The surface that this antibody Fv covers on the bacterial ribonuclease VapC is built mostly from helices and loops. It mixes hydrophobic patches with acidic side chains and stretches of exposed backbone.

The target sequence is: MYLIDTNVISETRKRDRANPGVRAFFRQAAREGAALYLSALTVGELQRGVALIRHRGDTAQAEVLEQWLATVLDDFGRLVLPVDADVAQVWGQLRAPRPEHALDKFIAATALIHDLTIVTRNVEDFRGTGAMLLNPFT

The starting Fv is: VH: QVQLQQSGPELVRPGASVKMSCKASGYDLIISKSHWVKQRPGQALEWIGMINPYNGRITLNQKFRGKATLNVDKSSNTAYMQLSSLTSEDSAVYYCARQYYAVMYWGQGTTLTVSS VL: DIQMTQSPASLSASVGETVTITCRASENVFHLLTWYQQKQGKSPQLLVYNADELAEGVPSRFSGSGSGTQFSLKINSLQPEDFGGYFCQHDLHYPFTFGGGTKLEVK

Structure prediction before any mutation:
Amino acid sequence: MYLIDTNVISETRKRDRANPGVRAFFRQAAREGAALYLSALTVGELQRGVALIRHRGDTAQAEVLEQWLATVLDDFGRLVLPVDADVAQVWGQLRAPRPEHALDKFIAATALIHDLTIVTRNVEDFRGTGAMLLNPFT
Amino acid sequence: QVQLQQSGPELVRPGASVKMSCKASGYDLIISKSHWVKQRPGQALEWIGMINPYNGRITLNQKFRGKATLNVDKSSNTAYMQLSSLTSEDSAVYYCARQYYAVMYWGQGTTLTVSS
Amino acid sequence: DIQMTQSPASLSASVGETVTITCRASENVFHLLTWYQQKQGKSPQLLVYNADELAEGVPSRFSGSGSGTQFSLKINSLQPEDFGGYFCQHDLHYPFTFGGGTKLEVK
């Protein structure tokens, strides 16, 4: 079972032009019937990306990305994992003594408590957390 | 400071059932999923399954479906495995392992001997 | 199921030598490979997870490498306490499976 990070889900927007490793990962996961999850934080990061584009005045591109994000949310549905007090406590422990990479550590906390493998390009940002990491990019 | 204490050795007859325990001591391991592993003498390790104490989710190796039953008691911080319909093929050392962040804790193993 | 093939099955070496143990998966497991040490009559001990990340408290003379289907565990400058059993496990999907092991013996 997998927790998909922002950089991996964003890559899927490229469809046939997406990184071949990312495409292969999703085909293999589909063949295995593997559950794919998003963190609520990942949804927030995707929405922030759209908001920045709209704030710069690129309304046409912002609308395209909003439609894409709506599709992502429909596809994942209840597999967008919420934040509860238990996840937040694990997150707090991961930030002691070093607070840096707070958002990545939040993803790690979600993965640890739900027993998920994090699928990400940026494996270095998650080292030392104990989370299982998969970089699909080739 | 975290230690895993497994229950003692078992000598049982074919057809019986056995229940093993794995108690964690030290801090409460809220993210500590419990894995169970079988090792017969001179053979490779076999993964039996795991249980997530956060949500009670259990995943078993198909080889052990109907053989092994996993449970966890969060209040006593103890994981349990029951093996049913025992045969001589079940004679092995059984390990529990619990992950806590980047650290893996292993119990000392429980030796099961199935003999008539 | 994914089959894990480990080599060599046994290895003799002297203190101070460098040794390498290999593990091959029958399918792509990406970076999801774990290495354990097991001394005779003892429980396994985690060495490496995610192919190349040392577990907490493991000496830096241990290192893991590889991805896909080919993986290695390297032990630099062997110490007396390094002799024993070593095995790999994949973590891609259930069931997790283990290599047959490598017995590292003093020459």

All structures here are models, and every statement about binding is a prediction drawn from them, with nothing measured. Residues are numbered sequentially along each chain, without an antibody numbering scheme. Binder residues are marked heavy or light, and unmarked residues belong to the target.

At the start, heavy Ile31 and heavy Tyr101 lie against Val90 and Leu112, while heavy Lys33 forms a salt bridge with Asp115 and light Tyr94 hydrogen-bonds to it. Light Phe30 and light Leu32 together cover Phe25, Met132 and Leu134. Each mutant is made from, and compared with, the best design so far, called the incumbent.

## Mutant 1: the two CDR3 loops

For the mutant with heavy Ala102Ser, light Asp91Leu and light His93Arg, predicted affinity rises sharply over the starting design. Light His93 only rests against Glu32, whereas arginine adds a salt bridge. Light Leu91 takes a carboxylate away from hydrophobic Met132, though it scarcely reaches that residue itself, and heavy Ser102 now contacts it.

Better charge matching is a plausible cause, but the whole pose shifts and no substitution is tested alone. All three are carried forward.

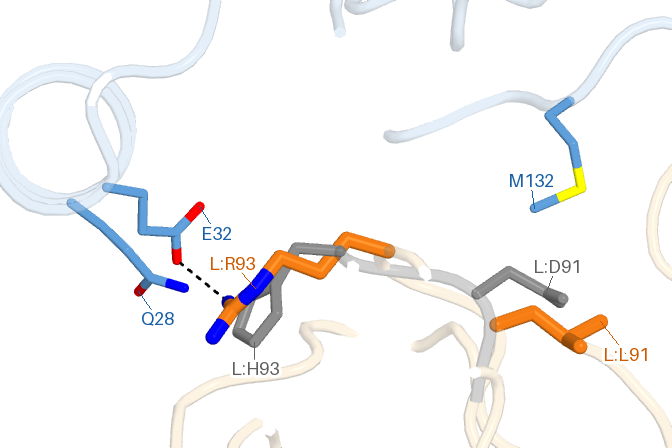
Light His93Arg and light Asp91Leu, with old side chains in gray, new ones in orange, and target Gln28, Glu32 and Met132 in blue. Here and below, any dashes link polar atoms that lie close in one sampled model; the text follows the consensus of the predictions, so the two can differ.

## Mutant 2: heavy 55 and light 31

Heavy Asn55Lys with light His31Asn is worth a look, because it improves predicted binding. Heavy Asn55 hydrogen-bonds to the backbone of Ile113. The lysine instead lies along Ile113 and forms salt bridges with Asp84 and Asp86, a natural match for this acidic pair. Light position 31 has no lasting target contact before or after, so the lysine is the likelier contributor. This mutant becomes the incumbent.

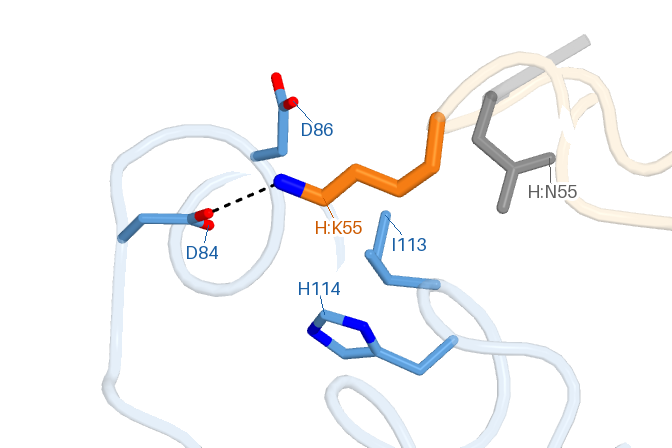
Heavy Asn55Lys with target Asp84, Asp86, Ile113 and His114.

## Mutant 3: heavy 52 and light 30

Introduced into the incumbent, heavy Asn52Ala and light Phe30Ile produce a large loss in predicted binding. The mutant cannot be placed reliably on the target, so we must reason from the old contacts. Alanine cannot reproduce the side-chain hydrogen bonds from heavy Asn52 to the backbone of Leu112 and Ile113, and isoleucine lacks the flat ring that light Phe30 lays on Phe25 and Leu134. Either could matter, and neither substitution is kept.

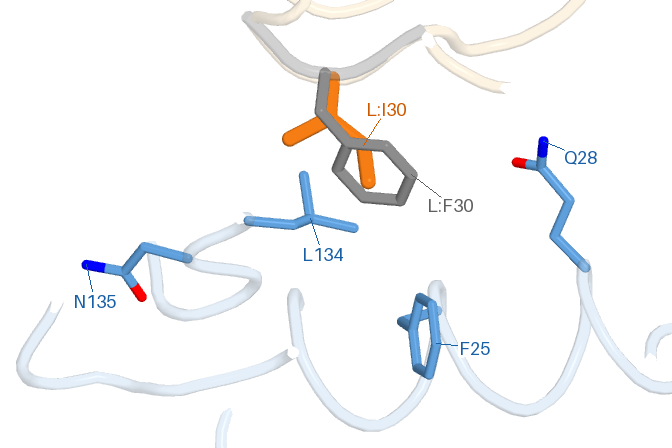
Light Phe30Ile with target Phe25, Gln28, Leu134 and Asn135.

## Mutant 4: the heavy loops and light 30

Under heavy Ile30Tyr, heavy Asn52His, heavy Tyr101Asp and light Phe30Trp, predicted binding is better. Heavy Tyr30 reaches Val90 and Gln93, where isoleucine had no stable contact. Heavy His52 preserves the hydrogen bonds to the target backbone and adds packing against Ile113 and Asp115, while light Trp30 stays on Phe25 and Leu134.

There are costs. Heavy Asp101 keeps the backbone hydrogen bond with Gly130 but gives up tyrosine's contacts with Arg127 and Leu133, and heavy Lys55 loses its salt bridges. The added packing may outweigh these losses. All four substitutions enter the incumbent.

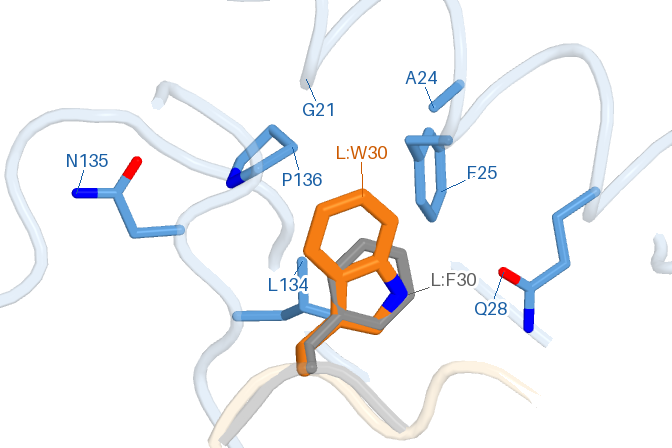
Light Phe30Trp among target Ala24, Phe25, Gln28, Leu134 and Pro136.

## Mutant 5: heavy 29 and 100

With heavy Leu29Val and heavy Tyr100Met, predicted affinity stays about level. Heavy Leu29 only grazes the target, so valine has little to lose. Methionine drops the hydrogen bond from heavy Tyr100 to the Gly128 backbone, while light Asn28 gains one to Gln28. The tyrosine's bond thus appears minor or replaceable. The incumbent stays.

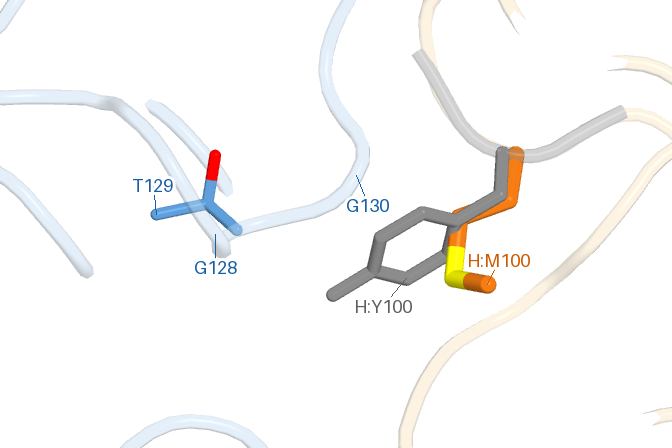
Heavy Tyr100Met beside target Gly128, Thr129 and Gly130.

## Mutant 6: heavy 100 and 102

Heavy Tyr100Phe with heavy Ser102Asn deserves a look, because it hardly moves predicted binding. Phenylalanine trades the hydrogen bond to Gly128 for packing along Gly128, Thr129 and Gly130. Heavy Asn102 contacts Met132 more fully than serine did and bonds to the Leu133 backbone, but light Leu32 loses touch with Met132. Gains and losses may cancel, and the incumbent is unchanged.

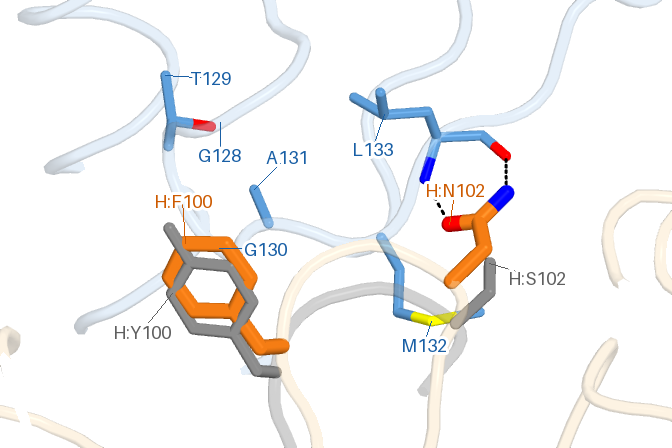
Heavy Tyr100Phe and heavy Ser102Asn along the target loop from Gly128 to Leu133.

## Mutant 7: heavy 101, light 28 and 94

Placed in the incumbent, heavy Asp101Tyr, light Asn28Asp and light Tyr94Arg produce a steep loss in predicted binding. The restored heavy Tyr101 regains Arg127 and Leu133, and light Asp28 keeps its backbone hydrogen bond to Gln28. Light Arg94, however, loses the hydrogen bond and packing that tyrosine made with Asp115, and heavy Lys33 also stops packing there.

Disruption around Asp115 is the likeliest explanation: an opposite charge still has to be positioned to meet its partner. The mutant is set aside.

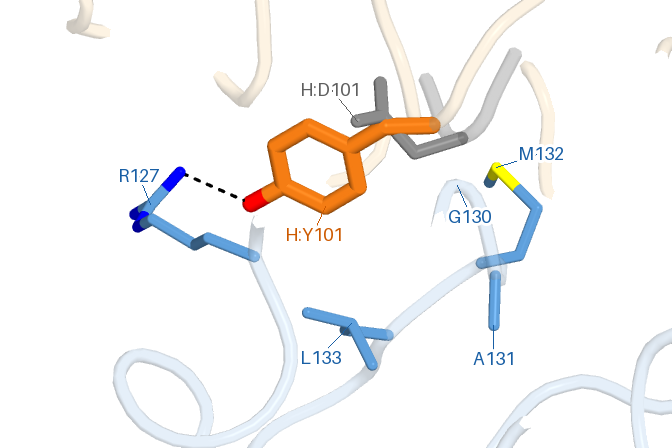
Heavy Asp101Tyr with target Arg127, Gly130 and Leu133.

## Mutant 8: heavy 28, 29 and 101, light 32

Under heavy Asp28Leu, heavy Leu29Phe, heavy Asp101Pro and light Leu32Gly, predicted binding is far worse. No dependable model of the complex emerges. In the incumbent, heavy Asp28 and heavy Leu29 are peripheral, but heavy Asp101 pairs backbone to backbone with Gly130. Proline, rigid and without an amide hydrogen, could upset that pairing. Glycine also removes the light side chain that covers Met132 and Leu134. None of these substitutions is retained.

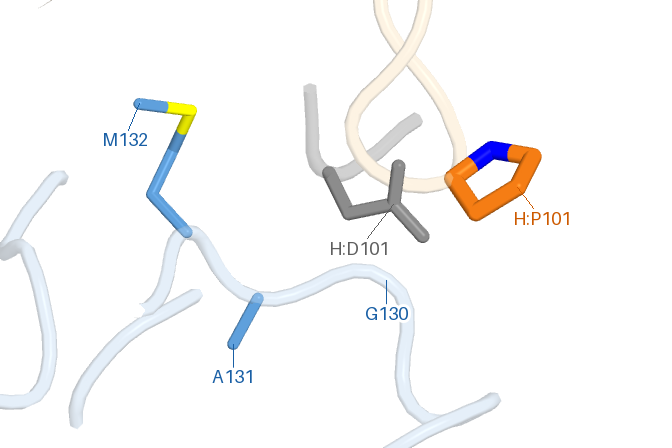
Heavy Asp101Pro, laid onto the incumbent's pose, with target Gly130, Ala131 and Met132.

## Mutant 9: heavy 31 and 101, light 27

For the mutant with heavy Ile31Leu, heavy Asp101Ser and light Glu27Ile, computed affinity stays roughly level. Heavy Leu31 still covers Val90 and Leu112 and adds Ile113. Heavy Ser101 retains the backbone bond with Gly130, which suggests that the main chain does much of the work here. Light Ile27 removes a negative charge near Glu32 and touches Gln28, and the contacts do not explain why no gain follows. The incumbent stands.

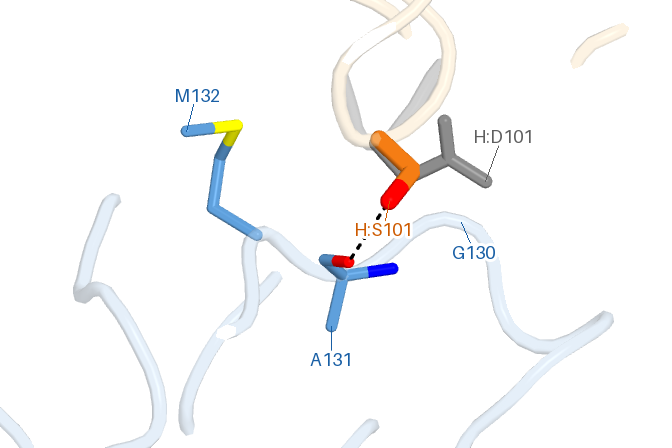
Heavy Asp101Ser with target Gly130, Ala131 and Met132.

## Mutant 10: heavy 30, light 92 and 93

The combination of heavy Tyr30Ser, light Leu92His and light Arg93Tyr is instructive, because it badly impairs predicted binding. Both new light residues hydrogen-bond to Tyr2, and light Tyr93 also bonds to Glu32, but the salt bridge is gone. The small heavy Ser30 loses Val90 and only brushes Gln93. The new neutral hydrogen bonds apparently cannot repay the lost charge pair and ring packing, and we keep the incumbent.

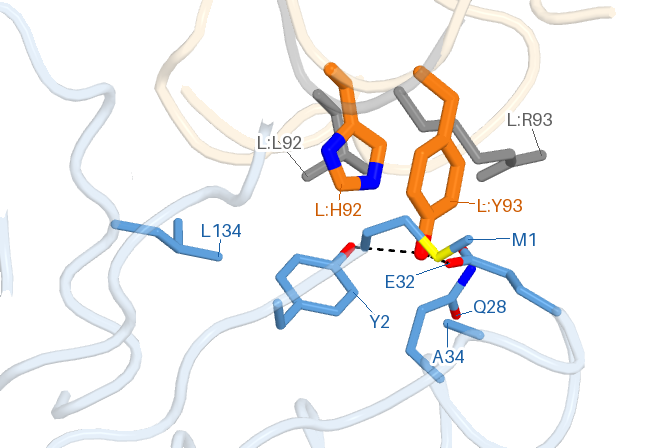
Light Arg93Tyr and light Leu92His with target Tyr2, Gln28, Glu32 and Leu134.

## Mutant 11: heavy 50 and 99, light 32 and 92

Introduced together, heavy Met50Glu, heavy Gln99Tyr, light Leu32Val and light Leu92Trp produce a large predicted loss in binding. The new rings add packing, heavy Tyr99 on Met132 and light Trp92 on Phe25 and Leu134. Yet heavy Glu50 puts a negative charge beside Asp115, and the shorter light Val32 leaves Met132 and hardly reaches Leu134. The pose shifts, and heavy Asp101 loses its backbone bond with Gly130. Several causes are plausible, and the mutant is dropped.

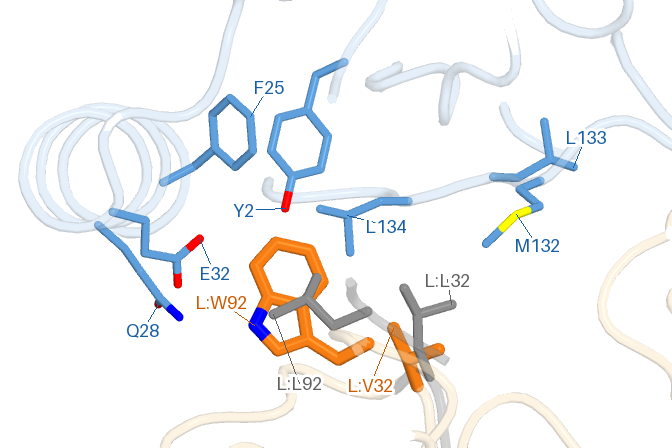
Light Leu92Trp and light Leu32Val with target Tyr2, Phe25, Met132 and Leu134.

## Mutant 12: heavy 57 and 102, light 92

Under heavy Arg57Phe, heavy Ser102Arg and light Leu92Phe, modelled binding is much worse. Heavy position 57 remains marginal, and light Phe92 keeps Tyr2 while adding Gln28. Heavy Arg102 contacts Leu133 but brings its positive charge close to Arg127. That repulsion may contribute, as may the loss of contact between heavy Tyr54 and Asp86. The incumbent remains.

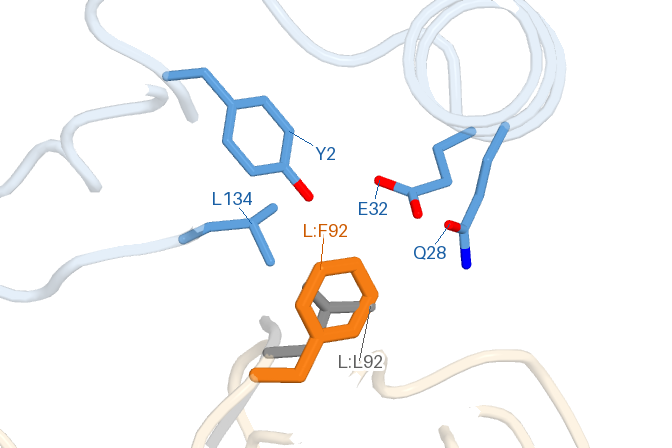
Light Leu92Phe with target Tyr2, Gln28, Glu32 and Leu134.

## Mutant 13: heavy 29 and 52, light 30

With heavy Leu29Ile, heavy His52Asn and light Trp30Phe, predicted affinity falls sharply. Heavy Asn52 holds only the bond to Leu112, losing histidine's contacts with Ile113 and Asp115, and heavy Tyr54 again leaves Asp86. Light Phe30 still covers Phe25 and Leu134. Heavy Ile29 makes no lasting contact, like the valine tolerated in mutant 5. Suspicion therefore falls on the two reversions of mutant 4, and the incumbent is kept.

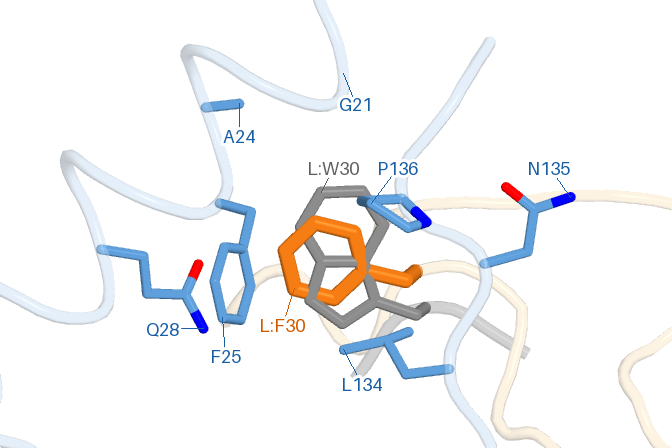
Light Trp30Phe among target Ala24, Phe25, Gln28, Leu134 and Pro136.

## Mutant 14: heavy 29, light 30, 32 and 53

The set of heavy Leu29Ile, light Trp30Phe, light Leu32Met and light Glu53Val merits a look, because it greatly impairs predicted binding. Light Phe30 and light Met32 maintain the hydrophobic contacts, and heavy Ile29 again has no stable partner. The clearest casualty is the salt bridge from light Glu53 to Arg127, which valine cannot make. However, this mutant shares two substitutions with mutant 13, so either of those, perhaps the smaller ring, may also carry a cost. It is not adopted.

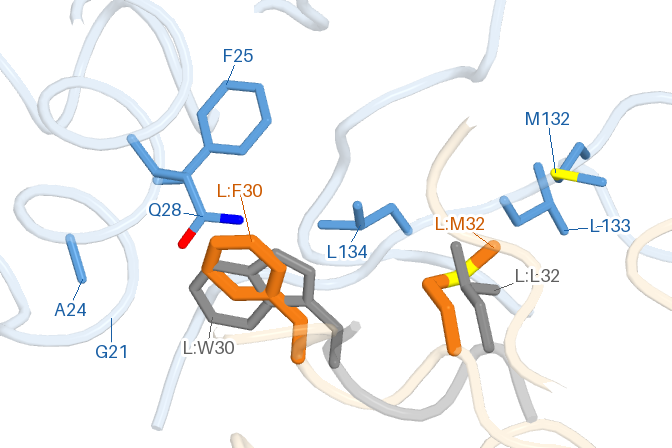
Light Trp30Phe and light Leu32Met with target Phe25, Met132, Leu133 and Leu134.

## What this surface asks of a binder

The best design overall is mutant 4, which includes the substitutions of mutants 1 and 2 and is predicted to bind far better than the start.

Its sequence is: VH: QVQLQQSGPELVRPGASVKMSCKASGYDLYISKSHWVKQRPGQALEWIGMIHPYKGRITLNQKFRGKATLNVDKSSNTAYMQLSSLTSEDSAVYYCARQYDSVMYWGQGTTLTVSS VL: DIQMTQSPASLSASVGETVTITCRASENVWNLLTWYQQKQGKSPQLLVYNADELAEGVPSRFSGSGSGTQFSLKINSLQPEDFGGYFCQHLLRYPFTFGGGTKLEVK

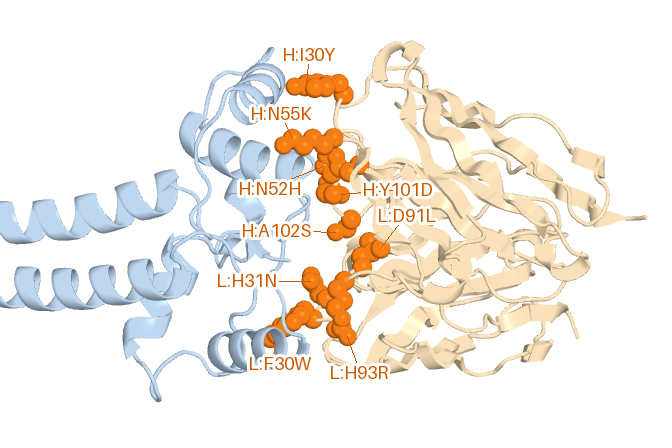
The final complex, with the target in pale blue, the binder in pale orange, and side chains that differ from the start as orange spheres.

Because substitutions always come in groups, preferences at single positions are inferences. The predictions favor matched charges: light Arg93 at Glu32, light Glu53 at Arg127, and heavy Lys33 at Asp115, supported by light Tyr94. They also favor rings and nonpolar side chains over the hydrophobic patches, with heavy Tyr30 and isoleucine or leucine at heavy 31 on Val90, and light Trp30 and light Leu32 across Phe25, Met132 and Leu134.

Exposed target backbone is best met with hydrogen bonds, from heavy His52 at Leu112 and Ile113, and from the main chain of heavy 101, as aspartate or serine, at Gly130. Heavy Tyr54 adds a bond to Asp86, while heavy 100 appears to accept tyrosine, phenylalanine or methionine.

The predictions disfavor designs that put like charges beside Asp115 or Arg127, give up the salt bridges to Glu32 or Arg127, or place arginine at light 94 or proline at heavy 101. They also disfavor those with smaller side chains at heavy 30, heavy 52, light 30 or light 32.